# Mutating a minibinder against a YjeF-related carbohydrate kinase

The target is a YjeF-related carbohydrate kinase from the Microgenomates group.

Target sequence: MGDTKIEEAAKKHKCVIISKGPVAIVTDGETTYEVRGGNAGLTKGGTGDVLAGIIVGLAAKNPPLLAAAVGAYVVKKTAEKLFLDRGYGYNADDVADRLVFPA

Starting binder sequence: DYKSDGVILLIKEKSSQIIIEIELDEDGKIRRIRVFSEEGRIRMAKKYFKAFAKRLGLSANVILRPDDKELVVIFDENN

All structures and binding effects here are computed predictions, not experimental measurements.

## Round 1: Lys12Asp

The Lys12Asp variant is predicted to bind better than the starting design and becomes the baseline. Binder Lys12 lay against target Ile17 and formed backbone hydrogen bonds with target Ile18 and Lys20. Asp12 instead forms a salt bridge with that lysine. The binder's first strand also slips by one residue, so that its Val7, Leu9 and Ile11 now supply the backbone pairing. Removing a positive charge near target Lys20 may help, as may the new register.

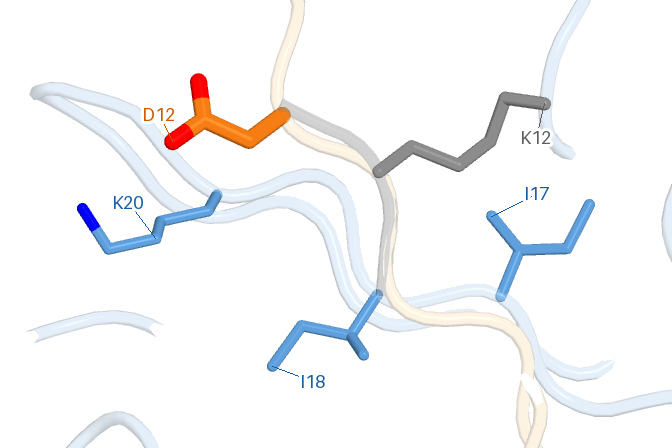
Lys12Asp, with the old side chain gray, the new one orange, and target Ile17, Ile18 and Lys20 blue. The close-ups each come from a single predicted structure, whose polar contacts are dashed; the text counts only contacts that most of the models share.

## Round 2: Ile11Arg and Arg41Ile

Under Ile11Arg and Arg41Ile, predicted affinity moves sharply downward, and the baseline stays. Binder Ile11 paired with the backbone of target Ile18 and Lys20, while binder Arg41 only grazed target Asp49. The variant cannot be placed reliably on the target, so no new contacts explain the loss or single out either mutation.

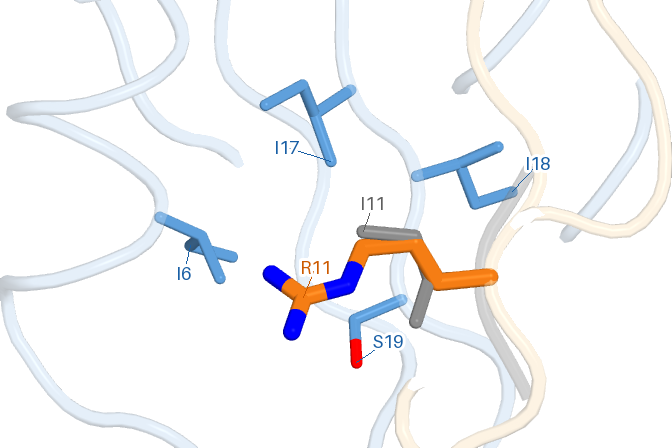
Ile11Arg with target Ile6, Ile17, Ile18 and Ser19.

## Round 3: Arg34Thr and Ala45Val

The binder is changed by Arg34Thr and Ala45Val. Predicted binding is enhanced, and both join the baseline. Binder position 34 has no lasting target contact either way. In the binder's helix, Ala45 scarcely reached the target, whereas Val45 rests against target Asp49 and Ala52. Binder Arg41 gains a salt bridge to target Asp49, and binder Ile33 reaches target Ala59. Valine plausibly fills a small gap, though it is not tested alone.

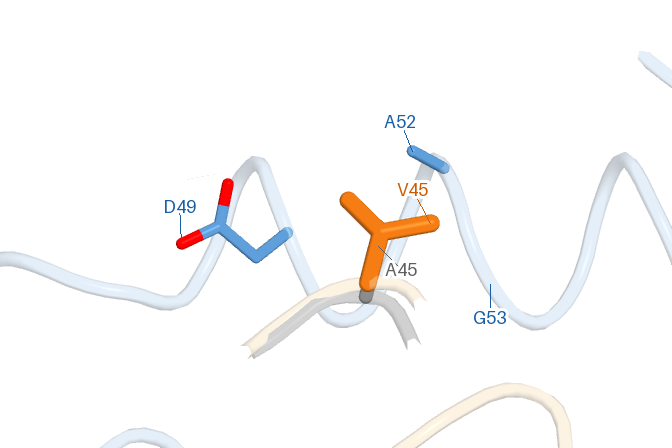
Ala45Val with target Asp49, Ala52 and Gly53.

## Round 4: Ile33Val

The Ile33Val variant is expected to lose much affinity and is set aside. Ile33, on the binder's third strand, touches target Val56 and Ala59; valine, one carbon shorter, keeps only Val56. New contacts elsewhere apparently fail to compensate, suggesting that isoleucine's reach matters.

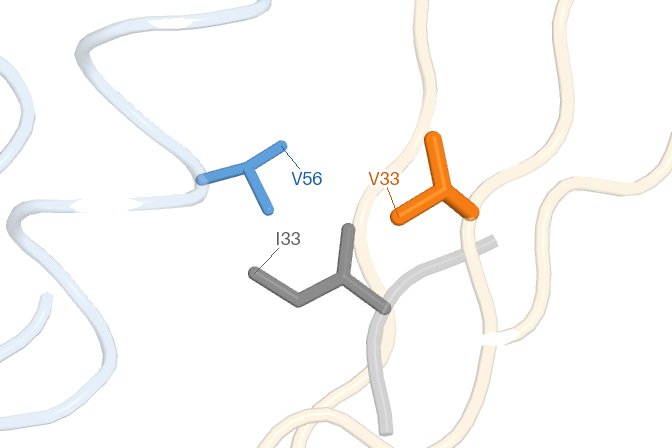
Ile33Val with target Val56, the old binder overlaid on the new pose.

## Round 5: Leu9Ile and Asn61His

The variant with Leu9Ile and Asn61His is modelled to be about as good a binder as the baseline, which is retained. Binder Leu9 paired with the backbone of target Val16 and Ile18. Ile9 instead packs against those residues and target Pro64, while binder Ile8 takes up pairing with target Val16. The strand seems to have comparable alternative alignments. Binder position 61 makes no steady contact before or after.

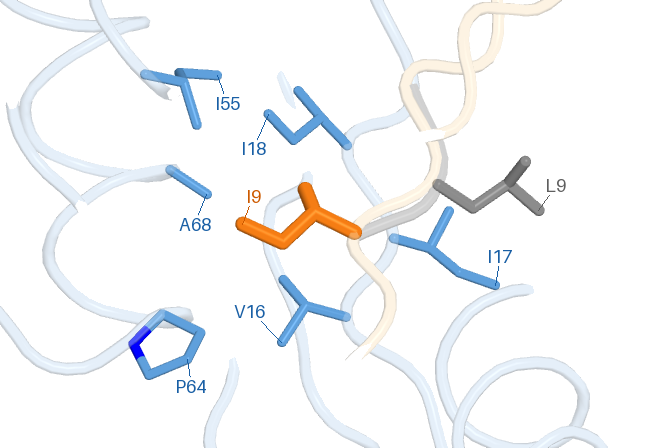
Leu9Ile with target Val16, Ile17, Ile18 and Pro64.

## Round 6: Ile20Leu

Under Ile20Leu, computed affinity falls steeply, and the mutation is dropped. Ile20, on the binder's second strand, covers target Ile55 and Val56, whereas leucine meets target Ala52. The two side chains are equal in size but branch differently, so this hydrophobic patch probably selects for shape.

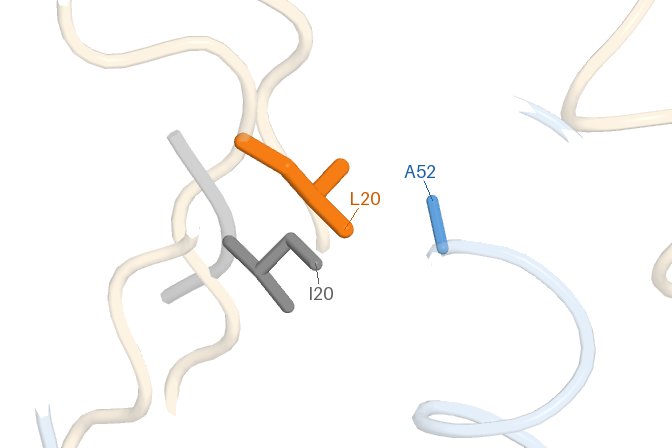
Ile20Leu with target Ala52, the old binder overlaid on the new pose.

## Round 7: Ile8Trp

The binder receives Ile8Trp. Predicted binding is impaired, so the baseline stands. Binder Ile8 nestles against target Val16 and Pro64, but tryptophan only brushes target Cys15 and Val16. Binder Val7 and Leu9 also lose their backbone hydrogen bonds to target Val16, as though the bulky ring pries the strands apart.

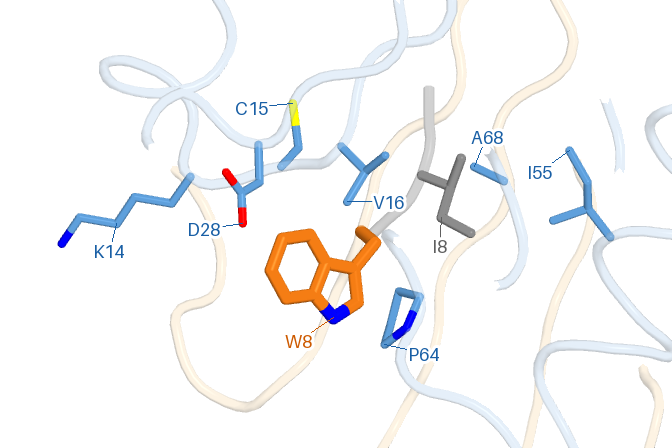
Ile8Trp with target Cys15, Val16, Ile55 and Pro64.

## Round 8: Ile11Tyr and Asp12Tyr

The variant with Ile11Tyr and Asp12Tyr is expected to keep roughly the baseline's affinity and is not adopted. Binder Tyr11 preserves the backbone bonds to target Ile18 and Lys20, while its packing moves from target Ile17 to Ser19. Binder Asp12 only skims target Lys20 in the current baseline; Tyr12 lies against target Lys20 and Gly48 and hydrogen-bonds to the glycine's backbone. A negative charge at binder position 12 therefore seems dispensable, at least in this pair.

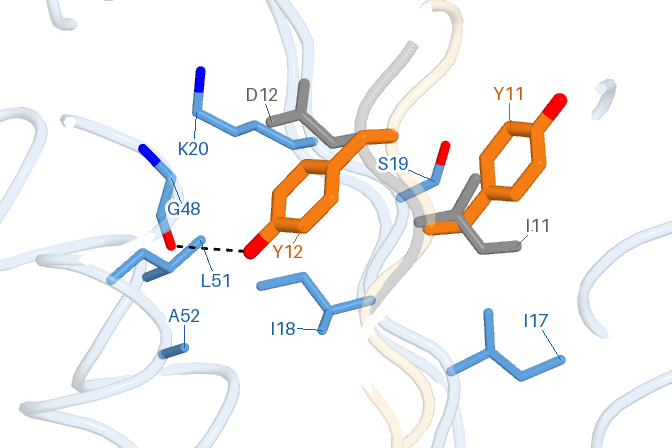
Ile11Tyr and Asp12Tyr with target Ile17, Ile18, Ser19, Lys20 and Gly48.

## Round 9: Tyr48Ala and Arg55Val

The variant with Tyr48Ala and Arg55Val is predicted to be a far worse binder than the baseline and is discarded. Binder Tyr48 spans target Asp49, Val50, Ala92 and Ala96 and hydrogen-bonds to target Asp93; alanine retains only Val50. Binder Val55 still touches target Phe101 but lacks arginine's hydrogen bond to the backbone of target Leu99. Both mutations remove reach and polar groups from the helix, and either could account for the loss.

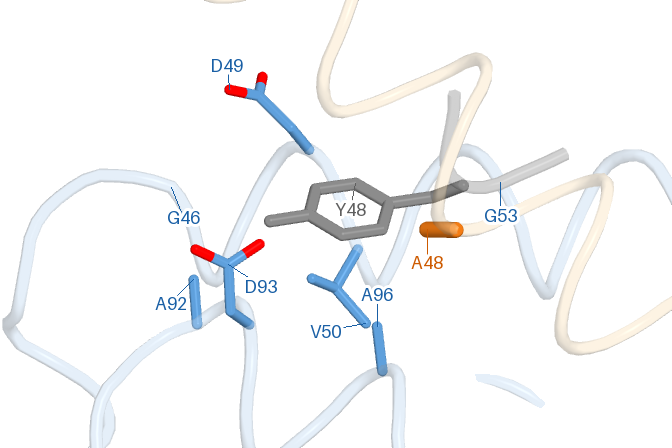
Tyr48Ala with target Asp49, Val50, Ala92, Asp93 and Ala96.

## Round 10: Ile8Thr and Ile11Leu

Under Ile8Thr and Ile11Leu, predicted affinity hardly moves, and the baseline remains. Binder position 8 trades packing against target Val16 and Pro64 for backbone bonds to target Val16 and Ile18. Binder position 11 gives up its backbone pairing and leans on target Lys20. With binder Gly6 now bonded to target Val16, the strand appears to absorb the mutations by sliding again.

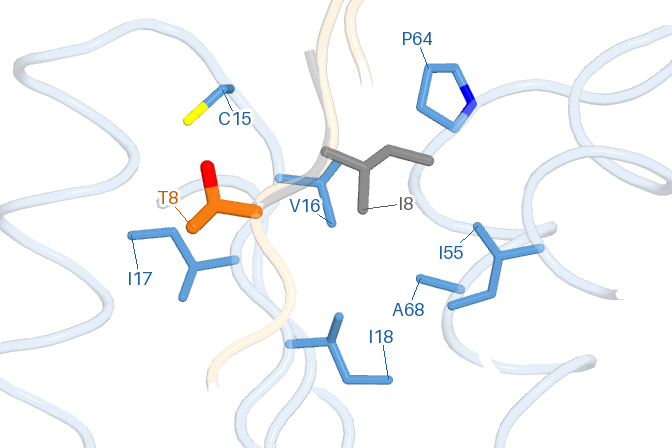
Ile8Thr with target Val16, Ile18 and Pro64.

## Round 11: Phe52Tyr

The binder is altered by Phe52Tyr. Severe impairment of binding is predicted, so phenylalanine stays. Binder Phe52 sits among target Val50, Gly53, Ile54, Ala96, Leu99 and Phe101, of which tyrosine keeps only Ile54 and Phe101. This nonpolar pocket probably offers the added hydroxyl neither room nor a hydrogen-bonding partner.

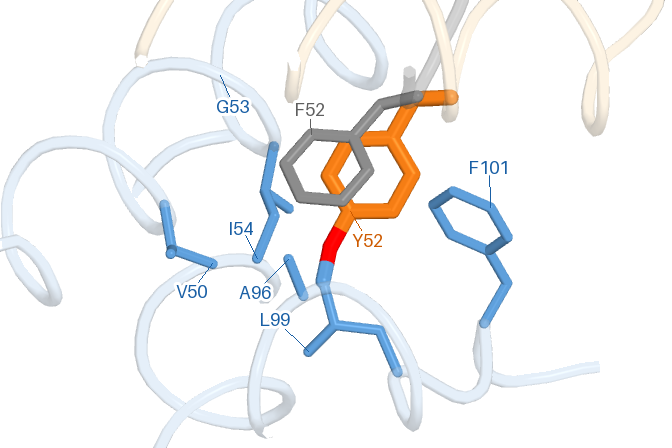
Phe52Tyr with target Val50, Gly53, Ile54, Ala96, Leu99 and Phe101.

## Round 12: Glu13Pro and Leu58Met

The variant with Glu13Pro and Leu58Met is predicted to lose a great deal of affinity and is not kept. Binder Glu13 lightly touched the target loop around Lys20, while Pro13 meets target Ile17. Binder Leu58 covered target Gly57, Ala60 and Lys61, but methionine holds only Gly57. Reduced packing, proline's constrained backbone, or both may be responsible.

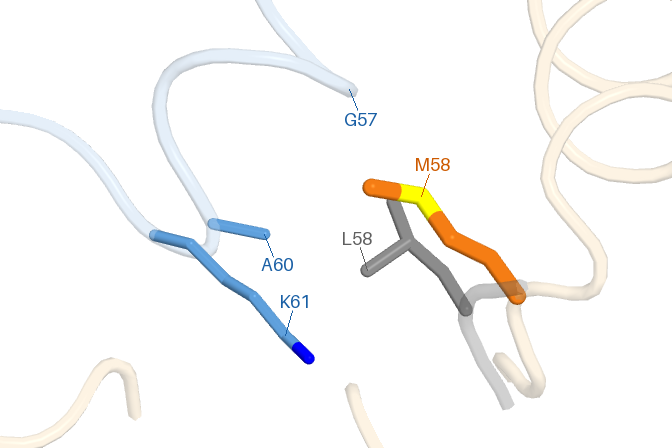
Leu58Met with target Gly57, Ala60 and Lys61.

## Round 13: Ile8Pro and Leu9Arg

The variant with Ile8Pro and Leu9Arg is computed to bind far worse than the baseline, which stands. Binder position 8 loses its packing against target Val16 and Pro64, and position 9 its backbone bonds to target Val16 and Ile18, leaving only glancing contacts. Proline lacks an amide hydrogen and fits strands poorly, so it may disrupt the pairing, although arginine could contribute too.

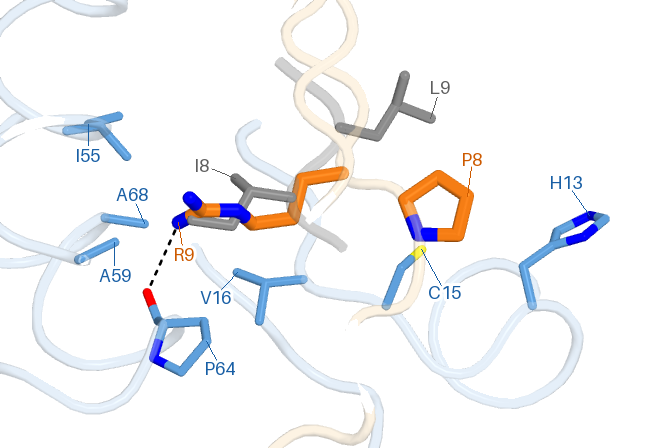
Ile8Pro and Leu9Arg with target Cys15, Val16, Ile55 and Pro64.

## Round 14: Phe52Tyr and Leu58Arg

Under Phe52Tyr and Leu58Arg, modelled affinity drops sharply, and neither is carried forward. The binder shifts on the target. Its Tyr52 leaves most of phenylalanine's partners and touches target Gly57, Leu58 and Phe101. Its Arg58 replaces leucine's packing with a hydrogen bond to the backbone of target Ala60, and its Arg41 loses the salt bridge to target Asp49. Since Phe52Tyr is already costly alone, the effect of Leu58Arg remains unclear.

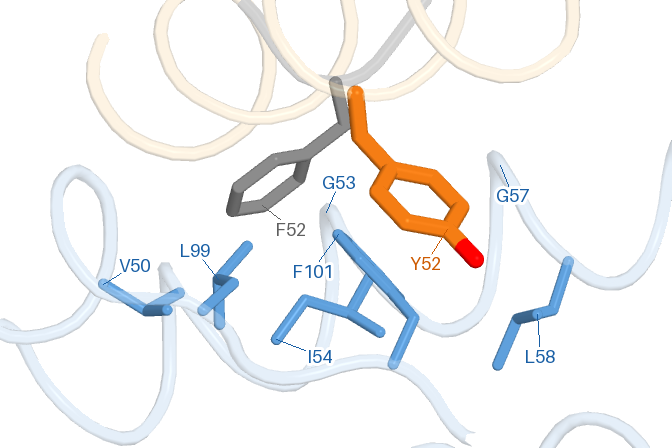
Phe52Tyr with target Ile54, Gly57, Leu58 and Phe101.

## Round 15: Ile8Val and Arg55Lys

The binder takes on Ile8Val and Arg55Lys. Enhanced binding is predicted, and the pair enters the baseline. Binder Val8 keeps isoleucine's contacts with target Val16 and Pro64 and adds target Ile55. Binder Lys55 stays against target Phe101 but hydrogen-bonds to the target backbone at Ala96 and Asp97 instead of Leu99. Binder Glu13 also gains a salt bridge to target Lys20. Both mutations preserve side-chain character, and either may refine the fit.

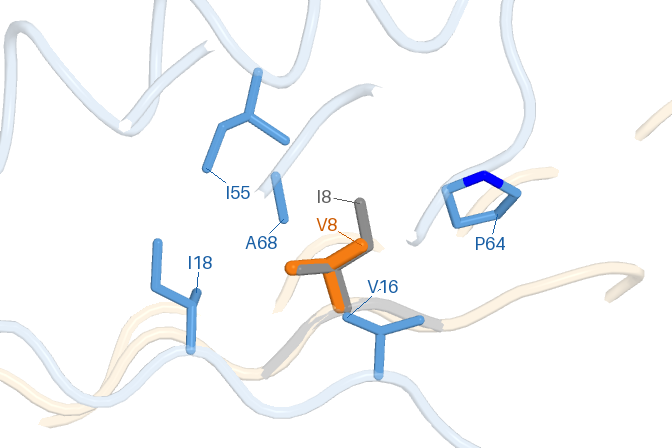
Ile8Val with target Val16, Ile55 and Pro64.

## Round 16: Val45Gln and Lys47Leu

The variant with Val45Gln and Lys47Leu is expected to lose much of the baseline's affinity and is set aside. Binder Gln45 keeps valine's contacts with target Asp49 and Ala52 and adds a hydrogen bond to the aspartate. Binder Leu47, however, loses lysine's salt bridge to target Asp93 and finds no steady partner. That loss is a plausible cause, as is the cost of burying a larger, polar glutamine.

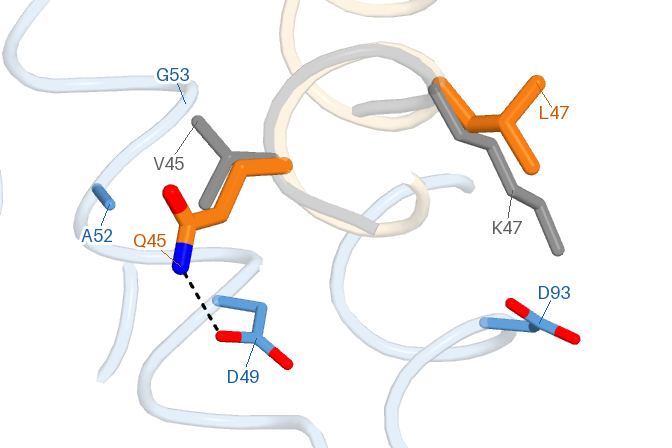
Val45Gln and Lys47Leu with target Asp49, Ala52, Gly53 and Asp93.

## Round 17: Leu9Val and Ala60Lys

The variant with Leu9Val and Ala60Lys is predicted to be a far worse binder, leaving the baseline unchanged. Binder Val9 keeps the backbone bonds to target Val16 and Ile18 but loses leucine's packing against target Ile17. Binder position 60 has no stable target contact in either form. These small differences do not readily explain so large a loss.

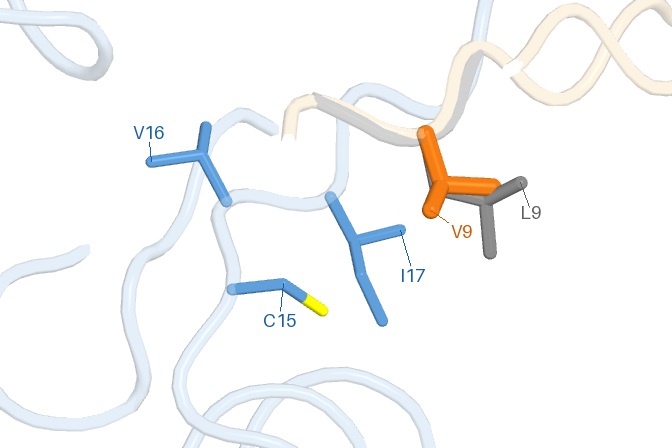
Leu9Val with target Cys15, Val16 and Ile17.

## The resulting design

The best design is the baseline from round 15, carrying Ile8Val, Lys12Asp, Arg34Thr, Ala45Val and Arg55Lys. It is predicted to bind far better than the starting design, and its interface is modelled with confidence.

Final binder sequence: DYKSDGVVLLIDEKSSQIIIEIELDEDGKIRRITVFSEEGRIRMVKKYFKAFAKKLGLSANVILRPDDKELVVIFDENN

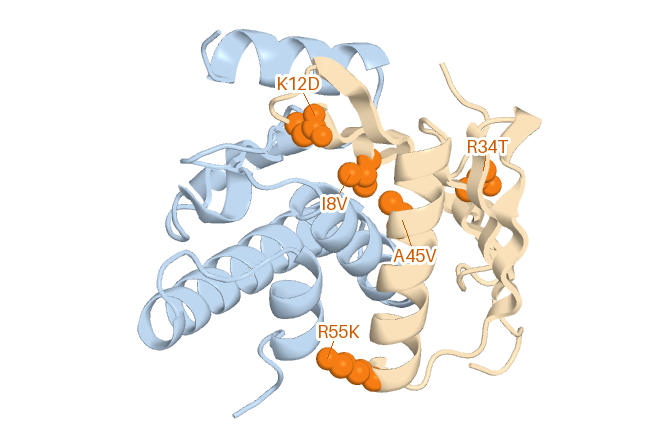
The whole final complex, with the target pale blue, the binder pale orange, and side chains that differ from the start as orange spheres.

## What this target wants from a binder

The predictions favor a binder strand that pairs with the target backbone from Val16 to Lys20, here through binder positions 7, 9 and 11. Its register can vary. A compact side chain such as valine suits binder position 8, whereas tryptophan there, or proline with a neighboring arginine, is disfavored. Near target Lys20, aspartate is preferred to lysine at binder position 12, though an acid does not appear essential.

Against the target helix from Ala52 to Lys61, the predictions favor closely fitted hydrophobic side chains. Binder positions 20 and 33 prefer isoleucine even to the close relatives tried. Binder Val45 and Leu58 also pack here, although their support comes from paired mutations.

On the binder's helix, the favored arrangement places Phe52 in the nonpolar pocket, Tyr48 within hydrogen-bonding reach of target Asp93, and Lys55 against the target backbone, with Arg41 and Lys47 facing target Asp49 and Asp93. The predictions argue against adding a hydroxyl at binder position 52 or trading these long polar side chains for nonpolar ones.